Minibinder designs against ostrich neurophysin 1

A tyrosine on an exposed strand, flanked by a cysteine and a phenylalanine, marked the binding site on neurophysin 1 from the ostrich, Struthio camelus. The binder was a 94-residue minibinder. All structures and changes in binding were computed, and none was measured.

Target sequence: AVLDMDIRKCMPCGPRNKGHCFGPNICCGEELGCYFGTSETLRCQEENFLPTPCESGRKPCGNNEGSCAASGICCSNEGCMVDSSCDQEVMFP

Starting binder sequence: SPEREFDLGNGITATYRRDRDGDDIRIEIIFRAPGMTKRIIIDKEGDRILQKVRESKDSDGGRPRPQIIMQLTPRRLRRMLRMSPRELIRMALQ

Predicted starting complex, target first:
Amino acid sequence: AVLDMDIRKCMPCGPRNKGHCFGPNICCGEELGCYFGTSETLRCQEENFLPTPCESGRKPCGNNEGSCAASGICCSNEGCMVDSSCDQEVMFP
Amino acid sequence: SPEREFDLGNGITATYRRDRDGDDIRIEIIFRAPGMTKRIIIDKEGDRILQKVRESKDSDGGRPRPQIIMQLTPRRLRRMLRMSPRELIRMALQ
Repeated sequence: AVLDMDIRKCMPCGPRNKGHCFGPNICCGEELGCYFGTSETLRCQEENFLPTPCESGRKPCGNNEGSCAASGICCSNEGCMVDSSCDQEVMFP
Repeated sequence: SPEREFDLGNGITATYRRDRDGDDIRIEIIFRAPGMTKRIIIDKEGDRILQKVRESKDSDGGRPRPQIIMQLTPRRLRRMLRMSPRELIRMALQ
């Protein structure tokens, strides 16, 4: 896992590229919050076609069905929701 | 259009407001509990239908939290528009 320490952040997205992708339909940033399934997330579908893997924040939430994607926000492939277990979460190490 | 208020018990209240401007529609639901406010806006502008959710806590010094923005389908909006304010509030508590 040592070589994976240099894994790139996932693709930027959202207004002024202030977000990063957290899944194919999920774009989040600490100032932006989260977009789910909007035009702002369309670029995130492109990650599946890039040759290198990427990483986003990974604290589990939502009964382990999702991951914290911004402060106070939990996202899964079903949607995003307010979740206090994600408060003060650092989404990008 | 007039706001409607609901007492949900346990120190929680909700307000509901629906506005229409031509084909544009805005529904606003605000939950208020001790130290916390949660605002849900459903906003149709043209062909774009968005649900926006934001929570605010006194422990954050009044700083607004980042919001969640989800696109809704026209079918889902039509379902919400047929619901009474109390039915919609009950659904939104989930």

Residues belong to the binder unless marked as the target's. In the starting model, Q67 and I69 paired backbone to backbone with target C34 and F36, as neighboring strands do in a sheet. Between them, I68 sat in a hydrophobic patch of target I73, C80, M81 and V82. E55 rested on target V82, while K57 and R65 formed salt bridges with target D87.

Design 1 made three replacements, V53L, Q67M and I69F. V53, on strand 5, had grazed target V82. Q67, in a loop, and I69, on strand 6, had supplied the backbone pairing, with I69 also lying against target Y35. Computed binding went up, and all three were kept. The new residues made the same contacts as the old, so the gain had no evident source and could not be assigned to one replacement.

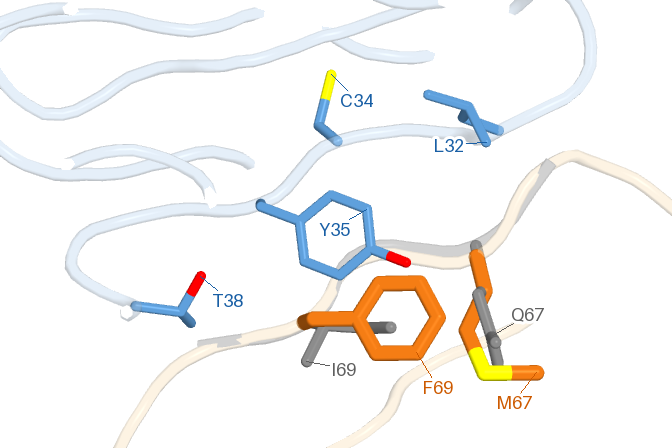
I69F and Q67M near target L32, C34, Y35 and T38, with old side chains gray, new ones orange and target residues blue. Throughout, dashed lines are the polar contacts of just the one model drawn; only those that persist from model to model count as bonds in the text.

Design 2 tried F69Y, where the phenylalanine had rested on target Y35. It ranked higher and became the best design so far. Y69 retained that contact and the backbone hydrogen bonds to target C34 and F36. The added hydroxyl may have suited a partly exposed position better than a bare ring, although it found no new partner.

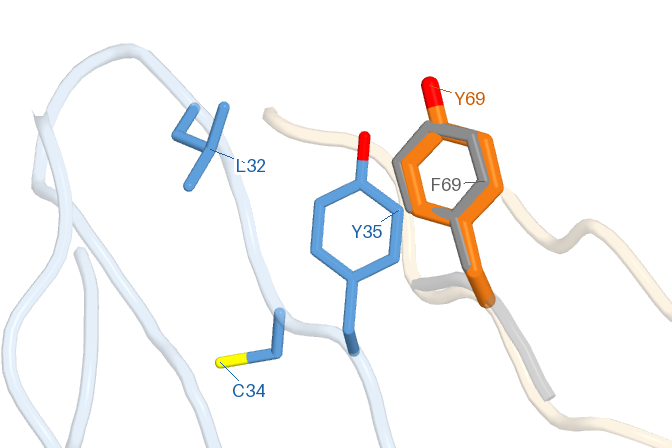
F69Y beside target L32, C34 and Y35.

Design 3 combined K38M, M67P, Q71E and E87Q. K38, on strand 4, and E87, on helix 2, had made no lasting target contact. M67 had paired with target C34, while Q71 had paired with target F36 and touched target T38. The calculation slightly favored the set, which was carried forward. M38 brushed target V82, and P67 kept the backbone bond, as proline can through its carbonyl. E71 stayed against target T38 but lost its pairing. Elsewhere, P66 left target G33, K57 regained its starting salt bridge with target D87, and D60 no longer sat near that like charge. Better charge matching may have helped, but no replacement was isolated.

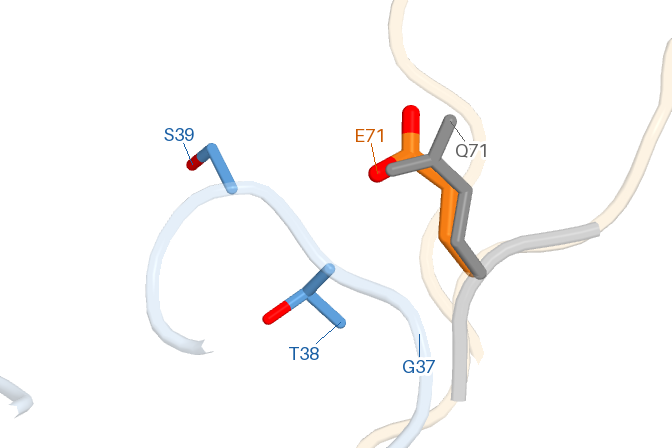
Q71E beside target G37, T38 and S39.

Design 4 introduced E71T on strand 6, where the glutamate had leaned on target T38. The modelled interface deteriorated, and E71 stayed. T71 hydrogen-bonded to the backbone of target G37, L50 reached target T38, and P66 reached target S71. However, K57 lost its salt bridge and I68 lost target V82, suggesting a small rearrangement whose new contacts did not repay its cost.

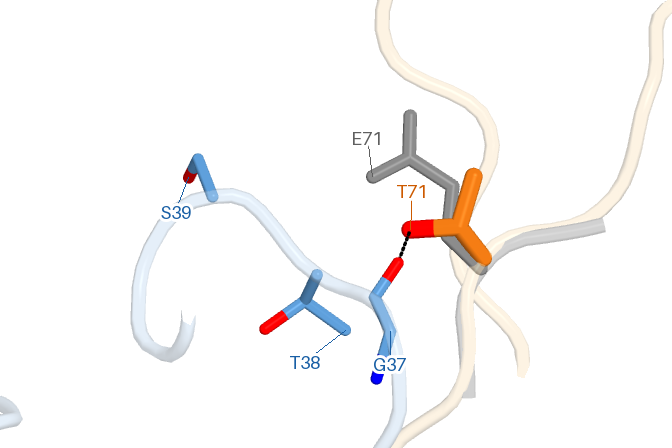
E71T with target G37, T38 and S39.

Design 5 made R82A on helix 1, at an arginine with no persistent target contact. It ranked about level with the best design so far and was not kept. The alanine made no contact either, consistent with a position outside the interface.

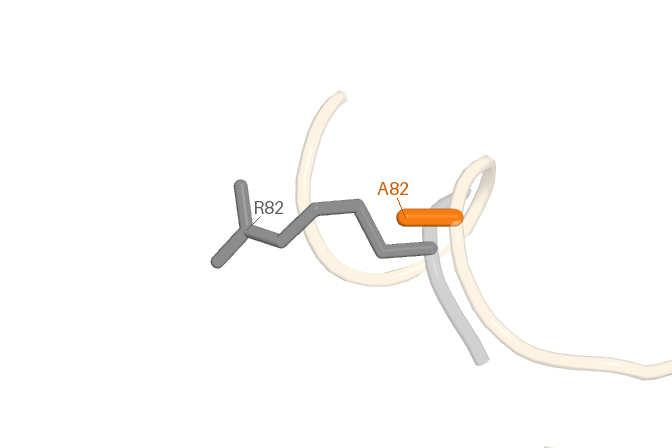
R82A, with no target residue near enough to draw.

Design 6 brought together R48H, K57L, M70H and E71L. R48, on strand 5, had formed a hydrogen bond with target S39 and a salt bridge with target E40. K57 had bridged to target D87, and M70 and E71 had lain against target F36 and T38, respectively. Computed binding went down sharply, and the set was dropped. The binder could no longer be placed reliably on the target. Removing two salt bridges while changing the packing of strand 6 was plausibly too much at once, though the individual costs were unknown.

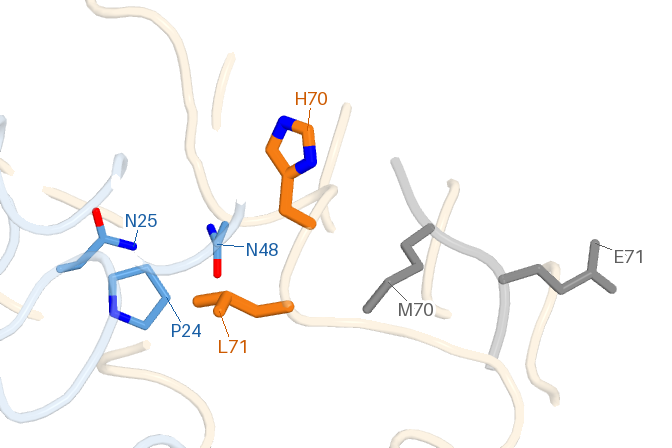
E71L and M70H, with the old binder laid onto the new pose, near target P24, N25 and N48.

Design 7 carried P67S, Y69F and E71S. P67 and Y69 had held the backbone pairing, with Y69 against target Y35 and E71 against target T38. This design ranked lower and was set aside. The binder took a different pose without the pairing: S67 grazed target G37 and T38, F69 grazed target Y35, F36 and T38, and S71 hydrogen-bonded to the backbone of target L32. F69 had supported the pairing earlier, so the serines, or the combination, seemed the likelier cause.

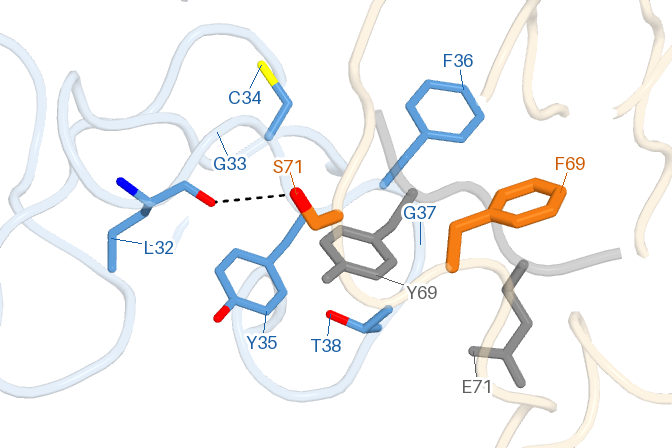
Y69F and E71S along target residues L32 through T38.

Design 8 tested F31L on strand 3, where the phenylalanine had no regular partner on the target. Computed binding was essentially unchanged, and F31 was retained. L31 also stayed clear of the target. L50 gained target T38 and P66 gained target G33 and S71, while the K57 salt bridge and the contact of I68 with target V82 disappeared. Design 4 had shown the same two losses, so they alone probably did not explain its decline.

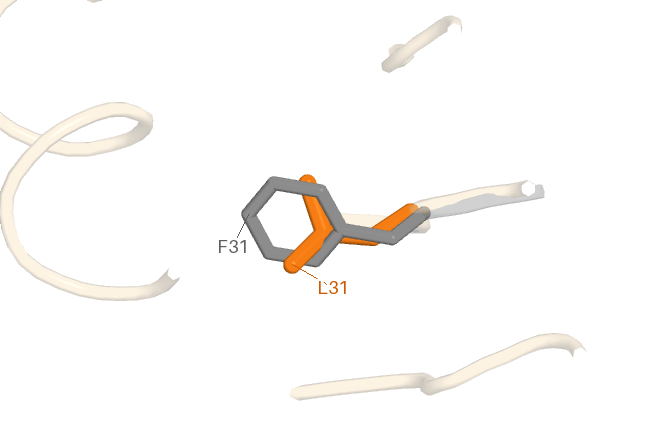
F31L, with no target residue close enough to show.

Design 9 made R48K, L53V, S59N and I68M. R48 had engaged target S39 and E40, L53 had brushed target V82, and I68 had occupied the hydrophobic patch. S59, in a loop, had lacked a stable contact. The calculation strongly disfavored this design, and it was discarded. K48 kept the salt bridge but lost the hydrogen bond, and V53 fell out of contact. M68 touched the same patch residues as before, while R65 and P66 reached target G72 and S71, respectively. Lysine offers fewer hydrogen-bonding options than arginine, and flexible methionine may have fitted less snugly than isoleucine, but these effects could not be separated.

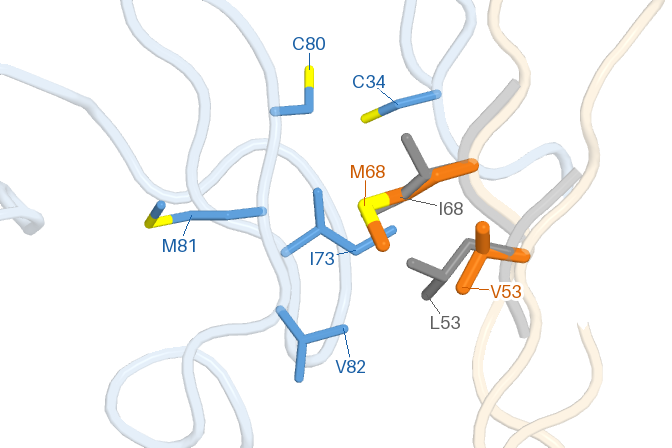
I68M and L53V near target C34, I73, C80, M81 and V82.

Design 10 combined P2E, E5V, L53V and E55L. P2 and E5, near the amino terminus, had not engaged the target. On strand 5, L53 had touched target V82 lightly and E55 more fully. Computed binding went down, and none was kept. V53 and L55 both only skimmed target V82, while P66 picked up target E31. Thinner packing around that target valine was a possible cause.

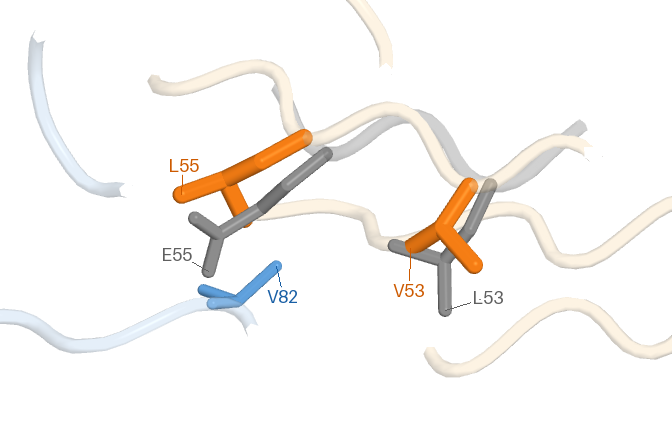
E55L and L53V beside target V82.

Design 11 tried I68L, at the isoleucine seated against target I73, C80, M81 and V82. It ranked slightly lower, so I68 remained. L68 exchanged target V82 for target C34, L53 settled more closely on target V82, and D60 came near the like charge of target E89. The two side chains are the same size, so the patch seemed to prefer the shape of isoleucine, which branches nearer the backbone.

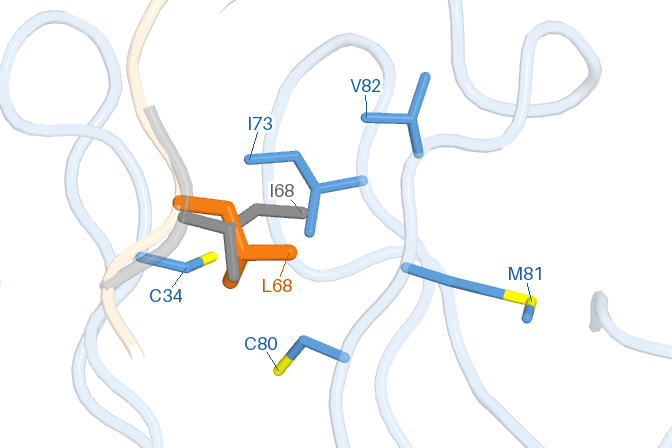
I68L among target C34, I73, C80, M81 and V82.

Design 12 joined F31L, L53V, E55L and Y69I. F31 had been outside the interface, L53 and E55 had bordered target V82, and Y69 had lain on target Y35. The design probably ranked lower, though the result was uncertain, and it was not adopted. V53, L55 and I69 preserved their predecessors' contacts, including the backbone pairing, and P66 gained target E31. The contacts did not explain a decline.

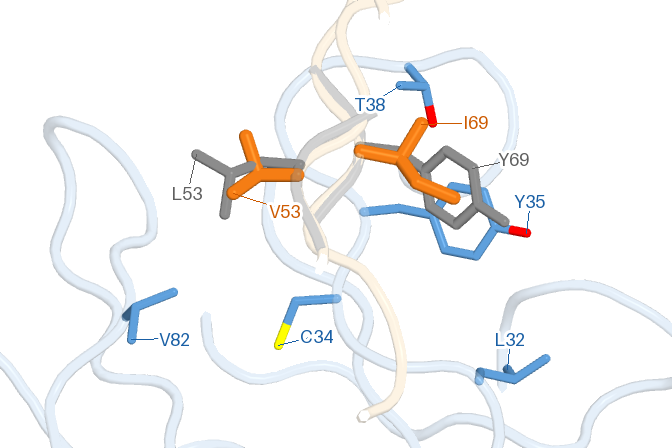
Y69I and L53V with target L32, C34, Y35, T38 and V82.

Design 13 made E55L alone, at the glutamate resting on target V82. The modelled interface deteriorated, and the replacement was dropped. L55 still lay against target V82, but K57 lost its salt bridge with target D87. The glutamate may have helped position that nearby lysine, or branched leucine may have fitted awkwardly. E55L could therefore have contributed to the results of designs 10 and 12.

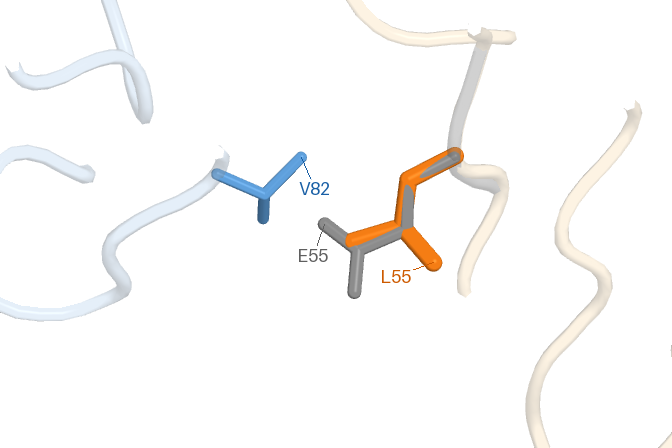
E55L next to target V82.

Design 14 put E55M at the same position against target V82. The calculation had no clear preference, and E55 stayed. M55 kept the contact, P66 gained target E31, and I68 lost target V82. Since methionine was tolerated and leucine was not, a long, flexible side chain appeared to matter more here than negative charge.

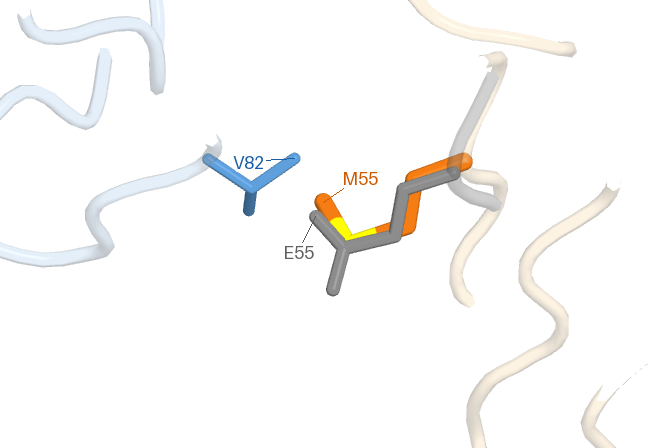
E55M next to target V82.

Design 15 introduced Y69V, where the tyrosine had lain on target Y35 and paired with target C34 and F36. Computed binding went up, making this the best design so far. V69 kept all those contacts, while P66 gained target E31 and E71 left target T38. An aromatic ring was evidently unnecessary. Valine's preference for strand geometry may have steadied the pairing, but isoleucine shares that preference and had shown no advantage in combined designs. Valine and tyrosine might each have exposed less unbroken hydrophobic surface than isoleucine or phenylalanine, although the contacts did not settle this.

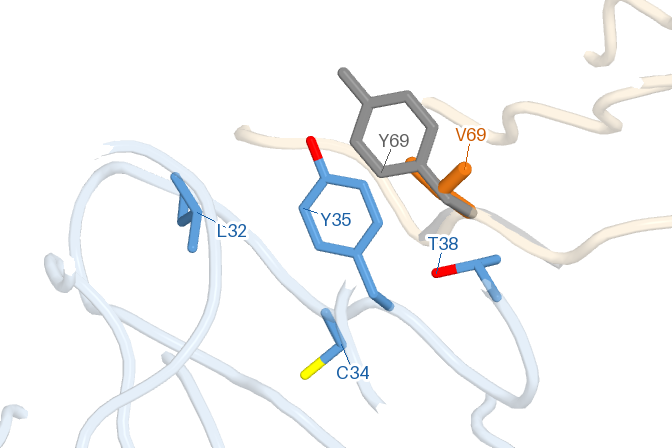
Y69V beside target L32, C34, Y35 and T38.

Design 16 made M80Q on helix 1, where the methionine had no sustained target contact. Its rank hardly moved, and M80 was retained. Q80 also stayed off the target. R65 lost a hydrogen bond to target S71, apparently at little cost.

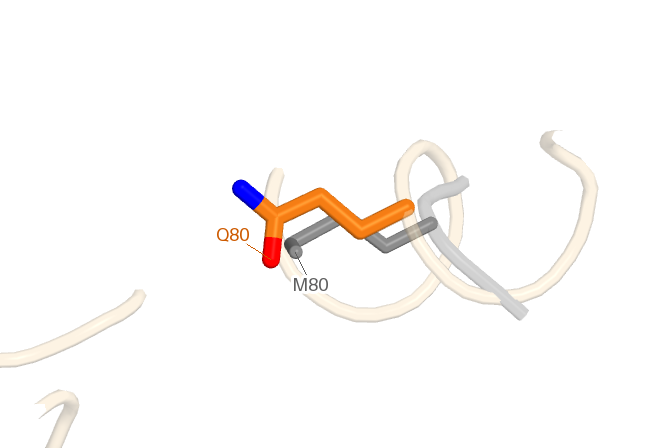
M80Q, with no target residue within drawing distance.

Design 17 tested I68Y, at the isoleucine in the target's hydrophobic patch. It ranked far lower and was rejected. Y68 lay against target C34, F36 and C80, having lost target I73, M81 and V82. M38 also lost target V82, R48 lost target S39, and P66 lost target E31, while R65 settled against target S71, G72 and D87. The large, polar-tipped ring probably could not fit where isoleucine had, and disturbed the surrounding interface.

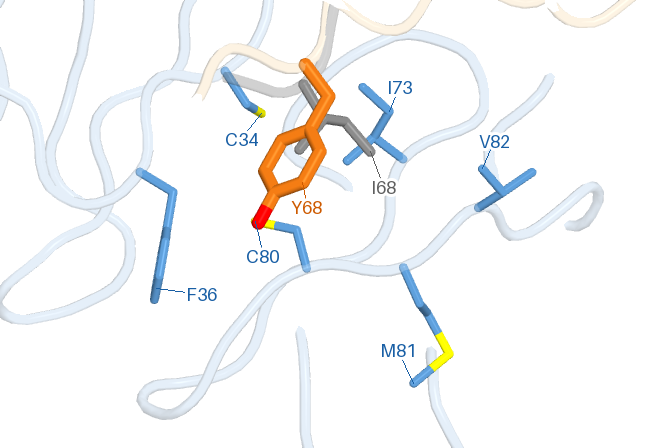
I68Y among target C34, F36, I73, C80, M81 and V82.

Design 15 was the best overall, differing from the start by K38M, V53L, Q67P, I69V, Q71E and E87Q. It ranked far higher than the starting design, and its interface was predicted with confidence.

Final binder sequence: SPEREFDLGNGITATYRRDRDGDDIRIEIIFRAPGMTMRIIIDKEGDRILQKLRESKDSDGGRPRPPIVMELTPRRLRRMLRMSPRQLIRMALQ

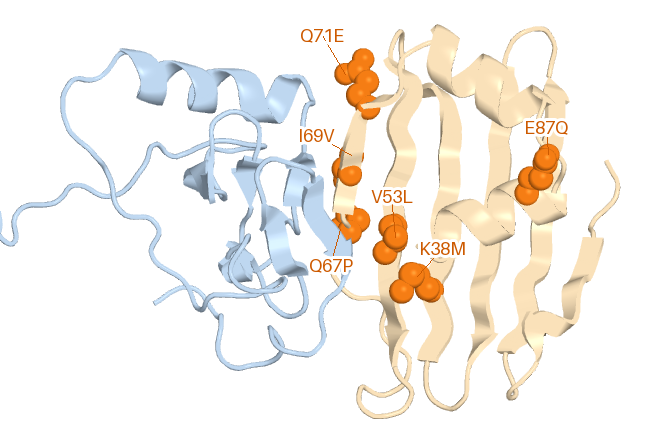
The final complex, with the target pale blue, the binder pale orange and side chains that differ from the start as orange spheres.

The predictions favored a binder that paired its backbone with target C34 and F36 through positions 67 and 69. Proline served at 67, and valine did best at 69 against target Y35, ahead of tyrosine, which was ahead of phenylalanine. Between them, position 68 called for isoleucine against target I73, C80, M81 and V82. Around this core, the favored design set M38 and a long side chain at 55, where glutamate or methionine served, against target V82. It met the target's acids with positive charges, R48 at target E40 and both K57 and R65 at target D87. The calculation disfavored tyrosine at 68 strongly and leucine there slightly, along with leucine at 55, threonine at 71, and combinations that removed the R48 and K57 salt bridges or undid the backbone pairing. Single replacements away from the interface brought no predicted gain.